Engineer: The target is a tail protein from unclassified Caudoviricetes, possibly just one domain of it.

Target sequence: MKLSDIQPESDLKQLLLSGGITEQIYARGERPSSSLPKEFIDIALNGSINRQTTDRGIYRCIVSLTINVALKANDSINTTRESILFKKVEDIIEGSGRFFTTPNNTVFYGKSITAGYSSTVINIGYNIY

Starting minibinder: SREEILEEFERLLKEMEASGKPSDEVIEAFERSYSVYMDAEDEGNEELADRFARALLKFKELL

Folding the sequences together gives this model.
């Protein structure tokens, strides 16, 4: 397996689509240059792809997933929606056998990463065989 | 219709309250109702947005 064959962001996107996520999912370079949808998911490789010397696969990396929900007058409704979408994503990830939540997984609520949106960020581990 | 979406969500919320746990059906109804709420706020339809917000907040309370 060549390093160039490893596409973690595309792999996670395809997992989520096959798992039934209907919200827009943007991997690196896929964000539109114009208006963003009211709800969307960003996926980005976090750091490097590391060669393993263990039986946990040949390579391992971390992929950041960000759930974005357009801000509305009531913040509680926005964060409830984020939590529901996060649960759907988490269930798909845990069912995959290849992607997993990391031991030091960090979830950030309400942090504005994209202006006008409320965001939840999770780091997802990926074992590549 | 928007009215049917709200009525169905409110019905399912009563079932959720009685059972003490969310069903897949009420979660789907929440998602449809949330979409109407977002549209109503964008349209400046404060009365419609408030009606939906009350139901959405009830869902949060029951979680």

Analyst: All structures and effects on binding here are computed, so they are presumably reasonable guesses rather than measurements.

Engineer: The first design is Ala53Ser, in the binder's third helix. The alanine only grazes target Ile77.

Analyst: Predicted stability is essentially unchanged, so the starting design remains the incumbent. Serine grazes Ile77 too, and its hydroxyl apparently adds nothing.

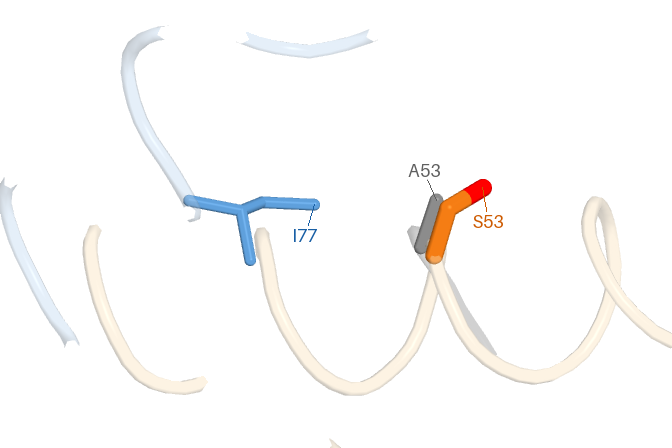
Ala53Ser beside target Ile77, with the old side chain gray, the new one orange and target residues blue. The close-ups each come from a single predicted structure, whose polar contacts are dashed; some don't hold up in repeat predictions, and the text doesn't count them.

Engineer: What about Phe30Asn with Asp39Thr, in the binder's second helix? Phe30 rests on target Thr80, Arg81 and Ile84, and Asp39 forms a salt bridge with target Lys38.

Analyst: Together they are predicted to destabilize the complex. No reliable pose emerges. Losing either the nonpolar ring or the charge pair could be responsible.

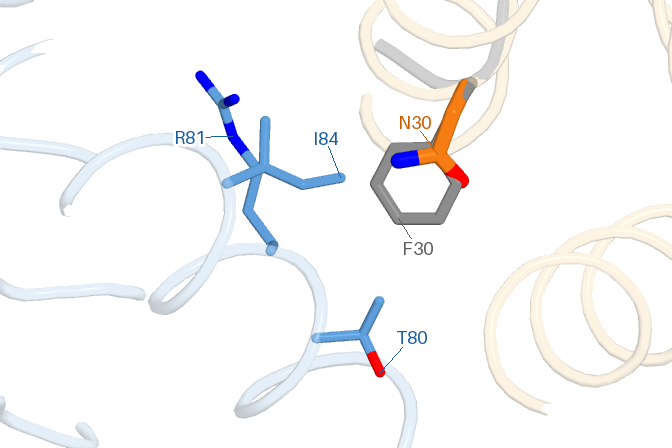
Phe30Asn overlaid on the incumbent's pose, with target Thr80, Arg81 and Ile84.

Engineer: Next come Met38Trp and Lys60Arg. Binder Met38 lies against target Lys38 and Lys72, while binder Lys60 touches and hydrogen-bonds to target Ser76.

Analyst: This pair is predicted to stabilize the complex and becomes the incumbent. Trp38 keeps both lysines and adds target Ala70. Arg60 hydrogen-bonds to the target's Ser76 backbone, Thr79 and Thr80. The broader ring and extra hydrogen-bond donors may outweigh losses elsewhere, including binder Asp42's salt bridge to target Lys38, but neither replacement can take sole credit.

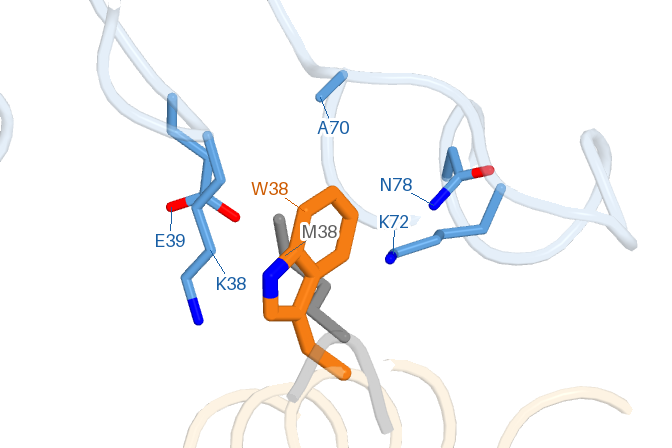
Met38Trp with target Lys38, Glu39, Ala70, Lys72 and Asn78.

Engineer: How does Tyr34His fare? This second-helix tyrosine contacts target Ile77 and Arg81 and hydrogen-bonds to target Asn78.

Analyst: It is predicted to destabilize the complex greatly, leaving no dependable pose. Histidine is probably too short and polar to supply both the packing and the hydrogen bond.

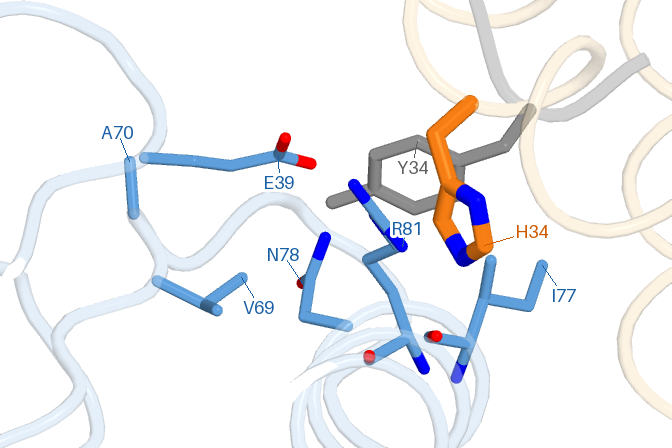
Tyr34His overlaid on the incumbent's pose, near target Ile77, Asn78 and Arg81.

Engineer: And Phe30Leu, replacing the ring that sits on target Thr80, Arg81 and Ile84?

Analyst: The prediction is strong destabilization, with no trustworthy pose. Leucine is still hydrophobic, which suggests the ring's size and flat shape matter.

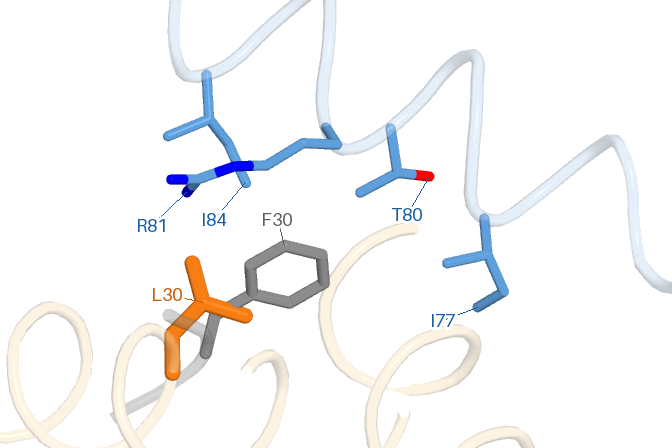
Phe30Leu with target Ile77, Thr80, Arg81 and Ile84.

Engineer: Consider Leu56Met, in the binder's third helix, where leucine touches target Ile77.

Analyst: That is predicted to destabilize the complex. Methionine still touches Ile77, and binder Tyr37 regains a contact with target Lys72, so the contacts don't explain it. Methionine's flexibility may be a cost.

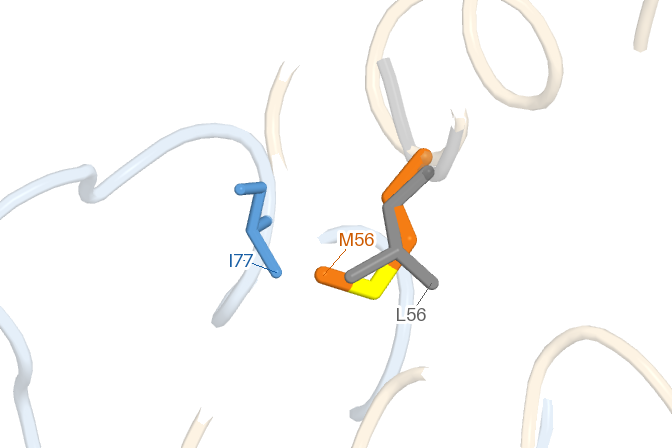
Leu56Met beside target Ile77.

Engineer: What if that same leucine against target Ile77 is changed by Leu56Ile?

Analyst: The complex is predicted to be much more stable, and this becomes the incumbent. Ile56 reaches target Thr80 as well as Ile77. Binder Tyr34 now also packs against target Asn78, and binder Leu63 against target Ile84. Branching nearer the backbone, at the same size, may seat the helices more snugly.

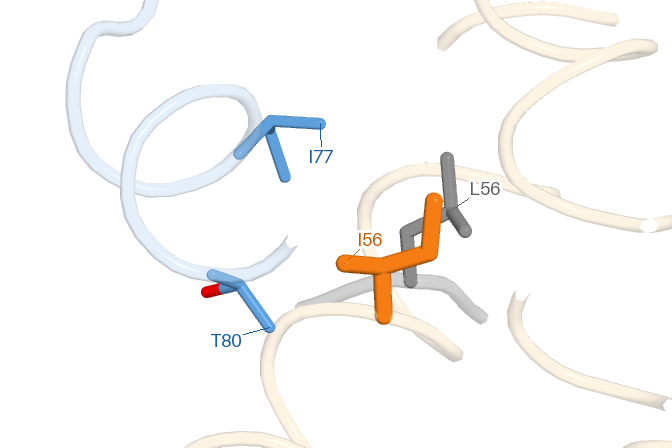
Leu56Ile with target Ile77 and Thr80.

Engineer: Now Asp42Asn. This aspartate in the binder's second helix forms a salt bridge with target Lys72.

Analyst: It is predicted to destabilize the complex severely, and the binder's placement becomes uncertain. Asparagine has nearly the same shape but no charge, so the salt bridge probably matters.

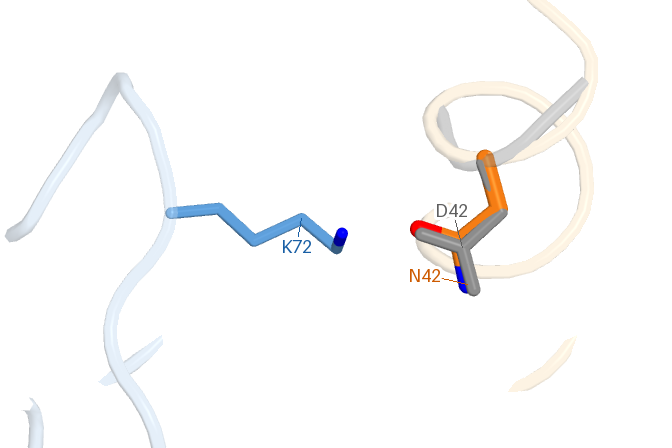
Asp42Asn overlaid on the incumbent's pose, beside target Lys72.

Engineer: Suppose Asp42Glu comes with Phe59Ala. Asp42 pairs with target Lys72, and Phe59, in the binder's third helix, covers target Thr80 and Ile84.

Analyst: A large destabilization is predicted, without a credible pose. Glutamate keeps the charge but is longer, while alanine removes a whole ring. Either could hurt.

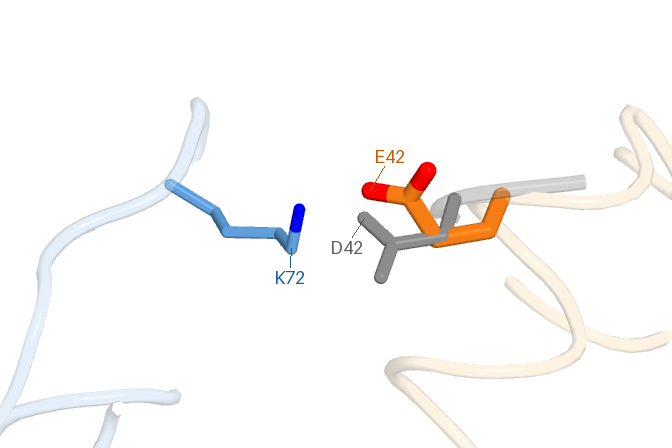
Asp42Glu overlaid on the incumbent's pose, beside target Lys72.

Engineer: What about Glu31Thr with Phe59Met? Binder Glu31 makes salt bridges to target Arg81 and Lys88, and Phe59 lies on target Thr80 and Ile84.

Analyst: These are predicted to destabilize the complex sharply. No pose is convincing. Threonine cannot form salt bridges and methionine lacks the flat ring, but their effects cannot be separated.

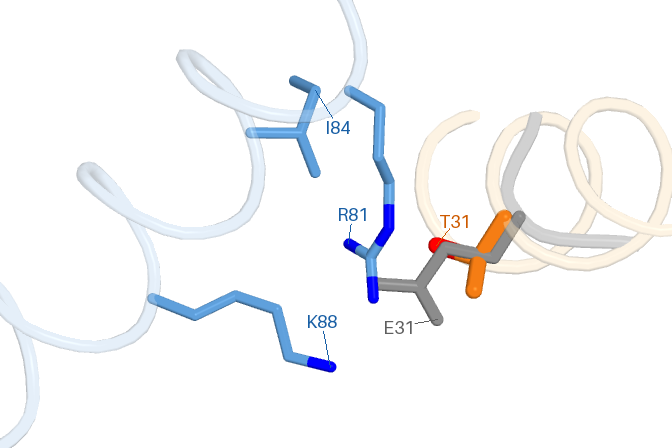
Glu31Thr overlaid on the incumbent's pose, with target Arg81, Ile84 and Lys88.

Engineer: Take Phe30Glu, at the ring touching target Thr80, Arg81 and Ile84.

Analyst: The predicted complex is far less stable and has no settled pose. Any attraction to Arg81 seems a poor trade for the nonpolar cover the ring provides.

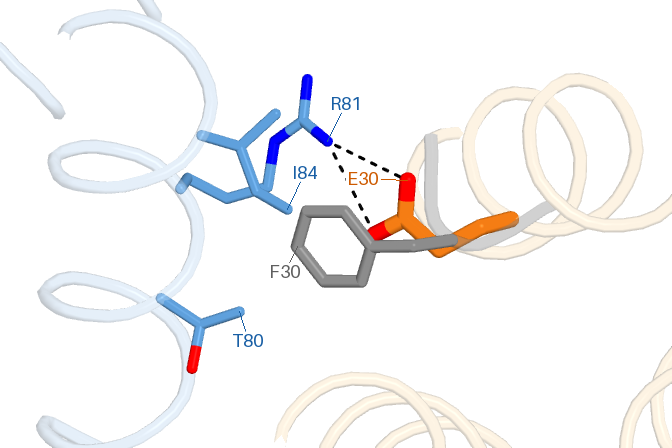
Phe30Glu with target Thr80, Arg81 and Ile84.

Engineer: Then Tyr34Asp with Ala53Tyr? Tyr34 contacts target Ile77, Asn78 and Arg81, with a hydrogen bond to Asn78. In the incumbent, Ala53 rests against target Ile77.

Analyst: The pair is predicted to destabilize the complex heavily, and no reliable pose remains. Aspartate may leave a gap at binder position 34, tyrosine may crowd position 53, or both.

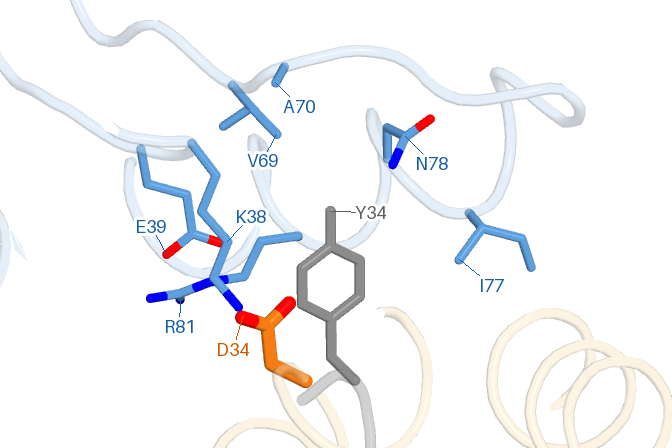
Tyr34Asp overlaid on the incumbent's pose, near target Ile77, Asn78 and Arg81.

Engineer: How about Phe30Asn with Tyr34Asp? Between them, those rings touch target Ile77, Asn78, Thr80, Arg81 and Ile84.

Analyst: Destabilization is predicted, and the binder adopts a different pose. Asn30 has no consistent target contact. Asp34 forms a salt bridge with target Arg81 but sits near the like charge of target Glu23. The rings probably help define the original placement.

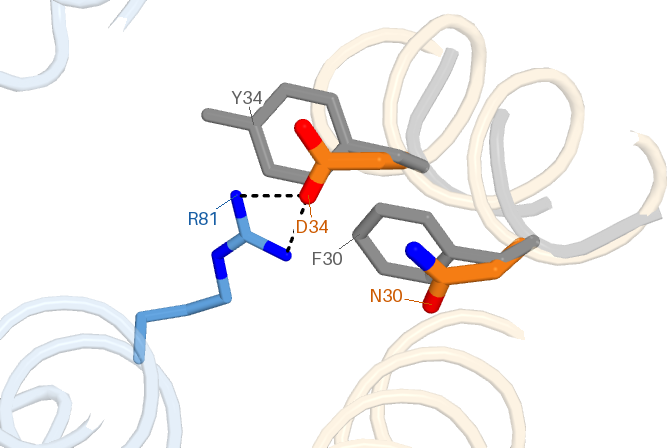
Tyr34Asp and Phe30Asn with target Arg81, the incumbent overlaid on this design's pose.

Engineer: What does Leu57Tyr do? This leucine in the binder's third helix leans on target Ile77.

Analyst: It is predicted to destabilize the complex substantially, with no clear pose. Tyrosine may be too bulky for this side of Ile77.

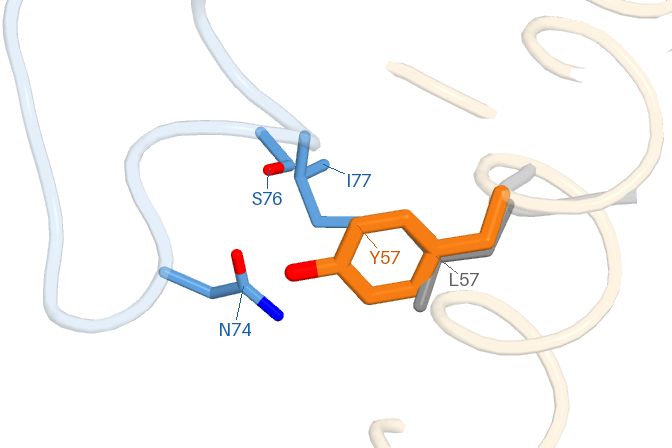
Leu57Tyr overlaid on the incumbent's pose, with target Asn74, Ser76 and Ile77.

Engineer: And Ile56Val, where isoleucine touches target Ile77 and Thr80?

Analyst: The prediction is a far less stable complex. Valine keeps both contacts, but binder Tyr34 loses target Asn78, and binder Arg60 loses its hydrogen bond to target Thr80. Branching near the backbone seems insufficient without isoleucine's extra carbon.

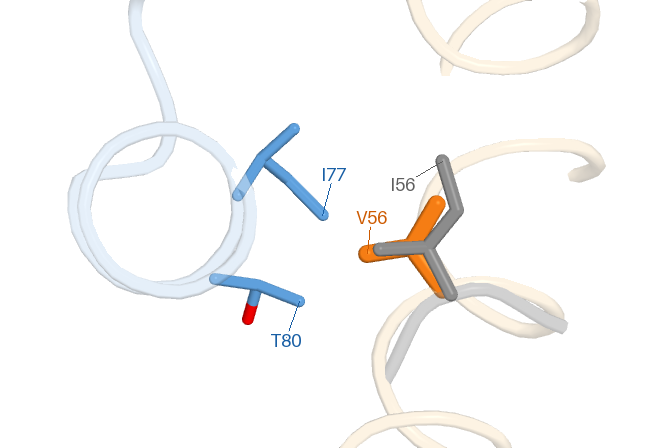
Ile56Val with target Ile77 and Thr80.

Engineer: Next is Leu63Gln, at the binder's C-terminal end. The leucine sits against target Ile84.

Analyst: This is predicted to destabilize the complex greatly, leaving the pose unresolved. A polar amide is probably a poor partner for Ile84.

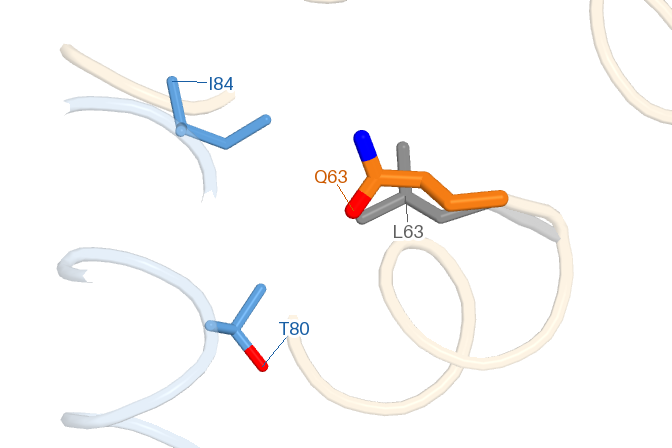
Leu63Gln overlaid on the incumbent's pose, with target Thr80 and Ile84.

Engineer: What about Phe59Ile alone, replacing the ring over target Thr80 and Ile84?

Analyst: Strong destabilization is predicted. Ile59 keeps Ile84 but misses Thr80. Binder Tyr34 loses target Asn78, and binder Glu31 comes near target Glu23, a like charge. Although binder Ile27 gains a contact with Ile84, the ring's span appears hard to replace.

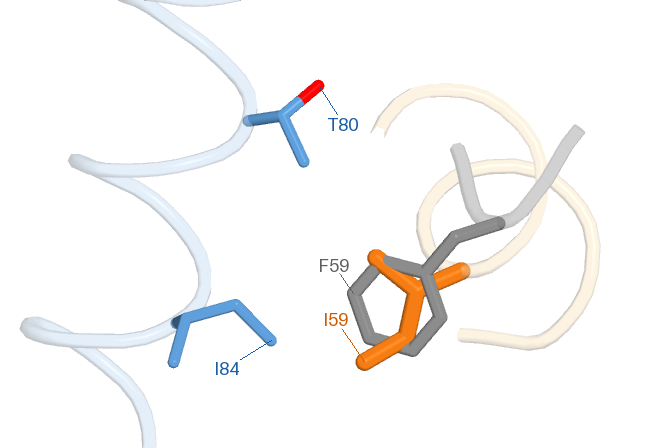
Phe59Ile with target Thr80 and Ile84.

Engineer: Consider Phe30Tyr, adding a hydroxyl to the ring on target Thr80, Arg81 and Ile84.

Analyst: It is predicted to destabilize the complex sharply. Tyr30 keeps Arg81 and Ile84, but both it and binder Phe59 lose Thr80. Binder Tyr34 switches its hydrogen bond from target Asn78 to target Glu39. The hydroxyl seems to shift the fit.

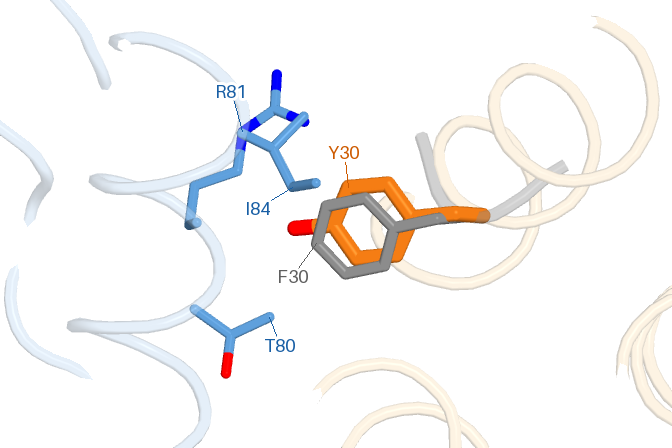
Phe30Tyr with target Thr80, Arg81 and Ile84.

Engineer: And Tyr37Trp, in the binder's second helix, where tyrosine touches target Ile77?

Analyst: That is predicted to stabilize the complex, making it the incumbent. Trp37 spans target Ile77 and Lys72, and binder Glu41 gains a contact with target Ala73. The larger ring likely covers the lysine's hydrocarbon stem while keeping hold of the isoleucine.

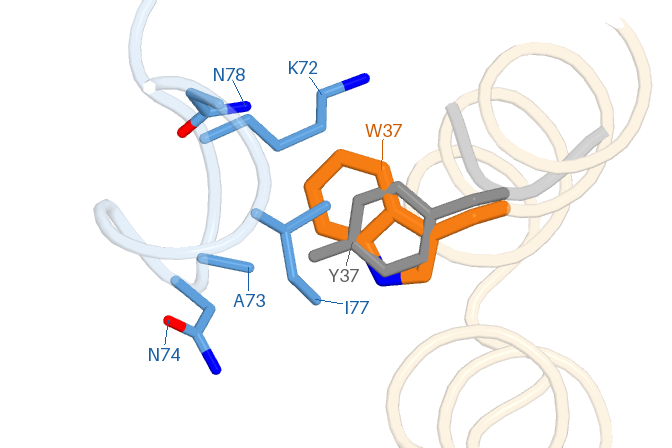
Tyr37Trp with target Lys72, Ala73, Asn74, Ile77 and Asn78.

Engineer: Which design is best overall?

Analyst: The one carrying Tyr37Trp, Met38Trp, Leu56Ile and Lys60Arg. Its complex is predicted to be far more stable than the starting one, with a confidently modelled interface.

Final sequence: SREEILEEFERLLKEMEASGKPSDEVIEAFERSYSVWWDAEDEGNEELADRFARAILKFRELL

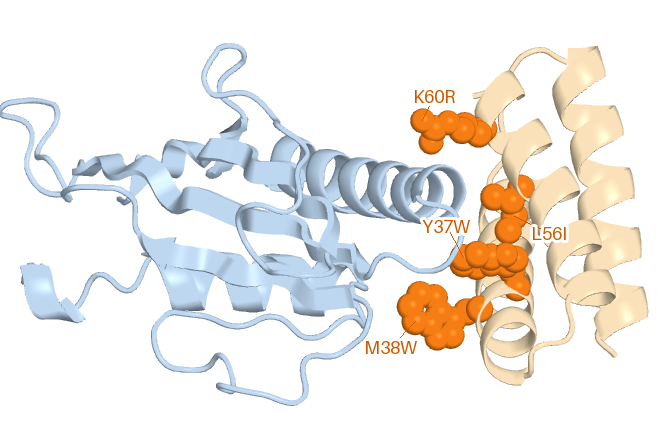
The final complex, with the target pale blue, the binder pale orange and side chains that differ from the start as orange spheres.

Engineer: So what does this target want from a binder?

Analyst: The predictions favor closely fitted nonpolar side chains along the target helix bearing Ile77, Thr80 and Ile84. On the binder, that means phenylalanines at 30 and 59, isoleucine at 56, leucines at 57 and 63, and a tyrosine at 34 that hydrogen-bonds to target Asn78. Beside the target's Lys72 loop, they favor tryptophan at 37.

Around that core, they favor binder Asp42 paired with target Lys72. The best design also uses Trp38 against that loop, Arg60 for hydrogen bonds to the target helix, and Glu31 opposite target Arg81 and Lys88, though these three are only ever changed in pairs.

The predictions argue against shrinking the rings at binder positions 30, 34 and 59, adding polarity at 30 or 63, putting a bulky ring at 57, or neutralizing 42. Similar chemistry is no guarantee, since one extra hydroxyl at 30 or one missing carbon at 56 carries a large predicted cost.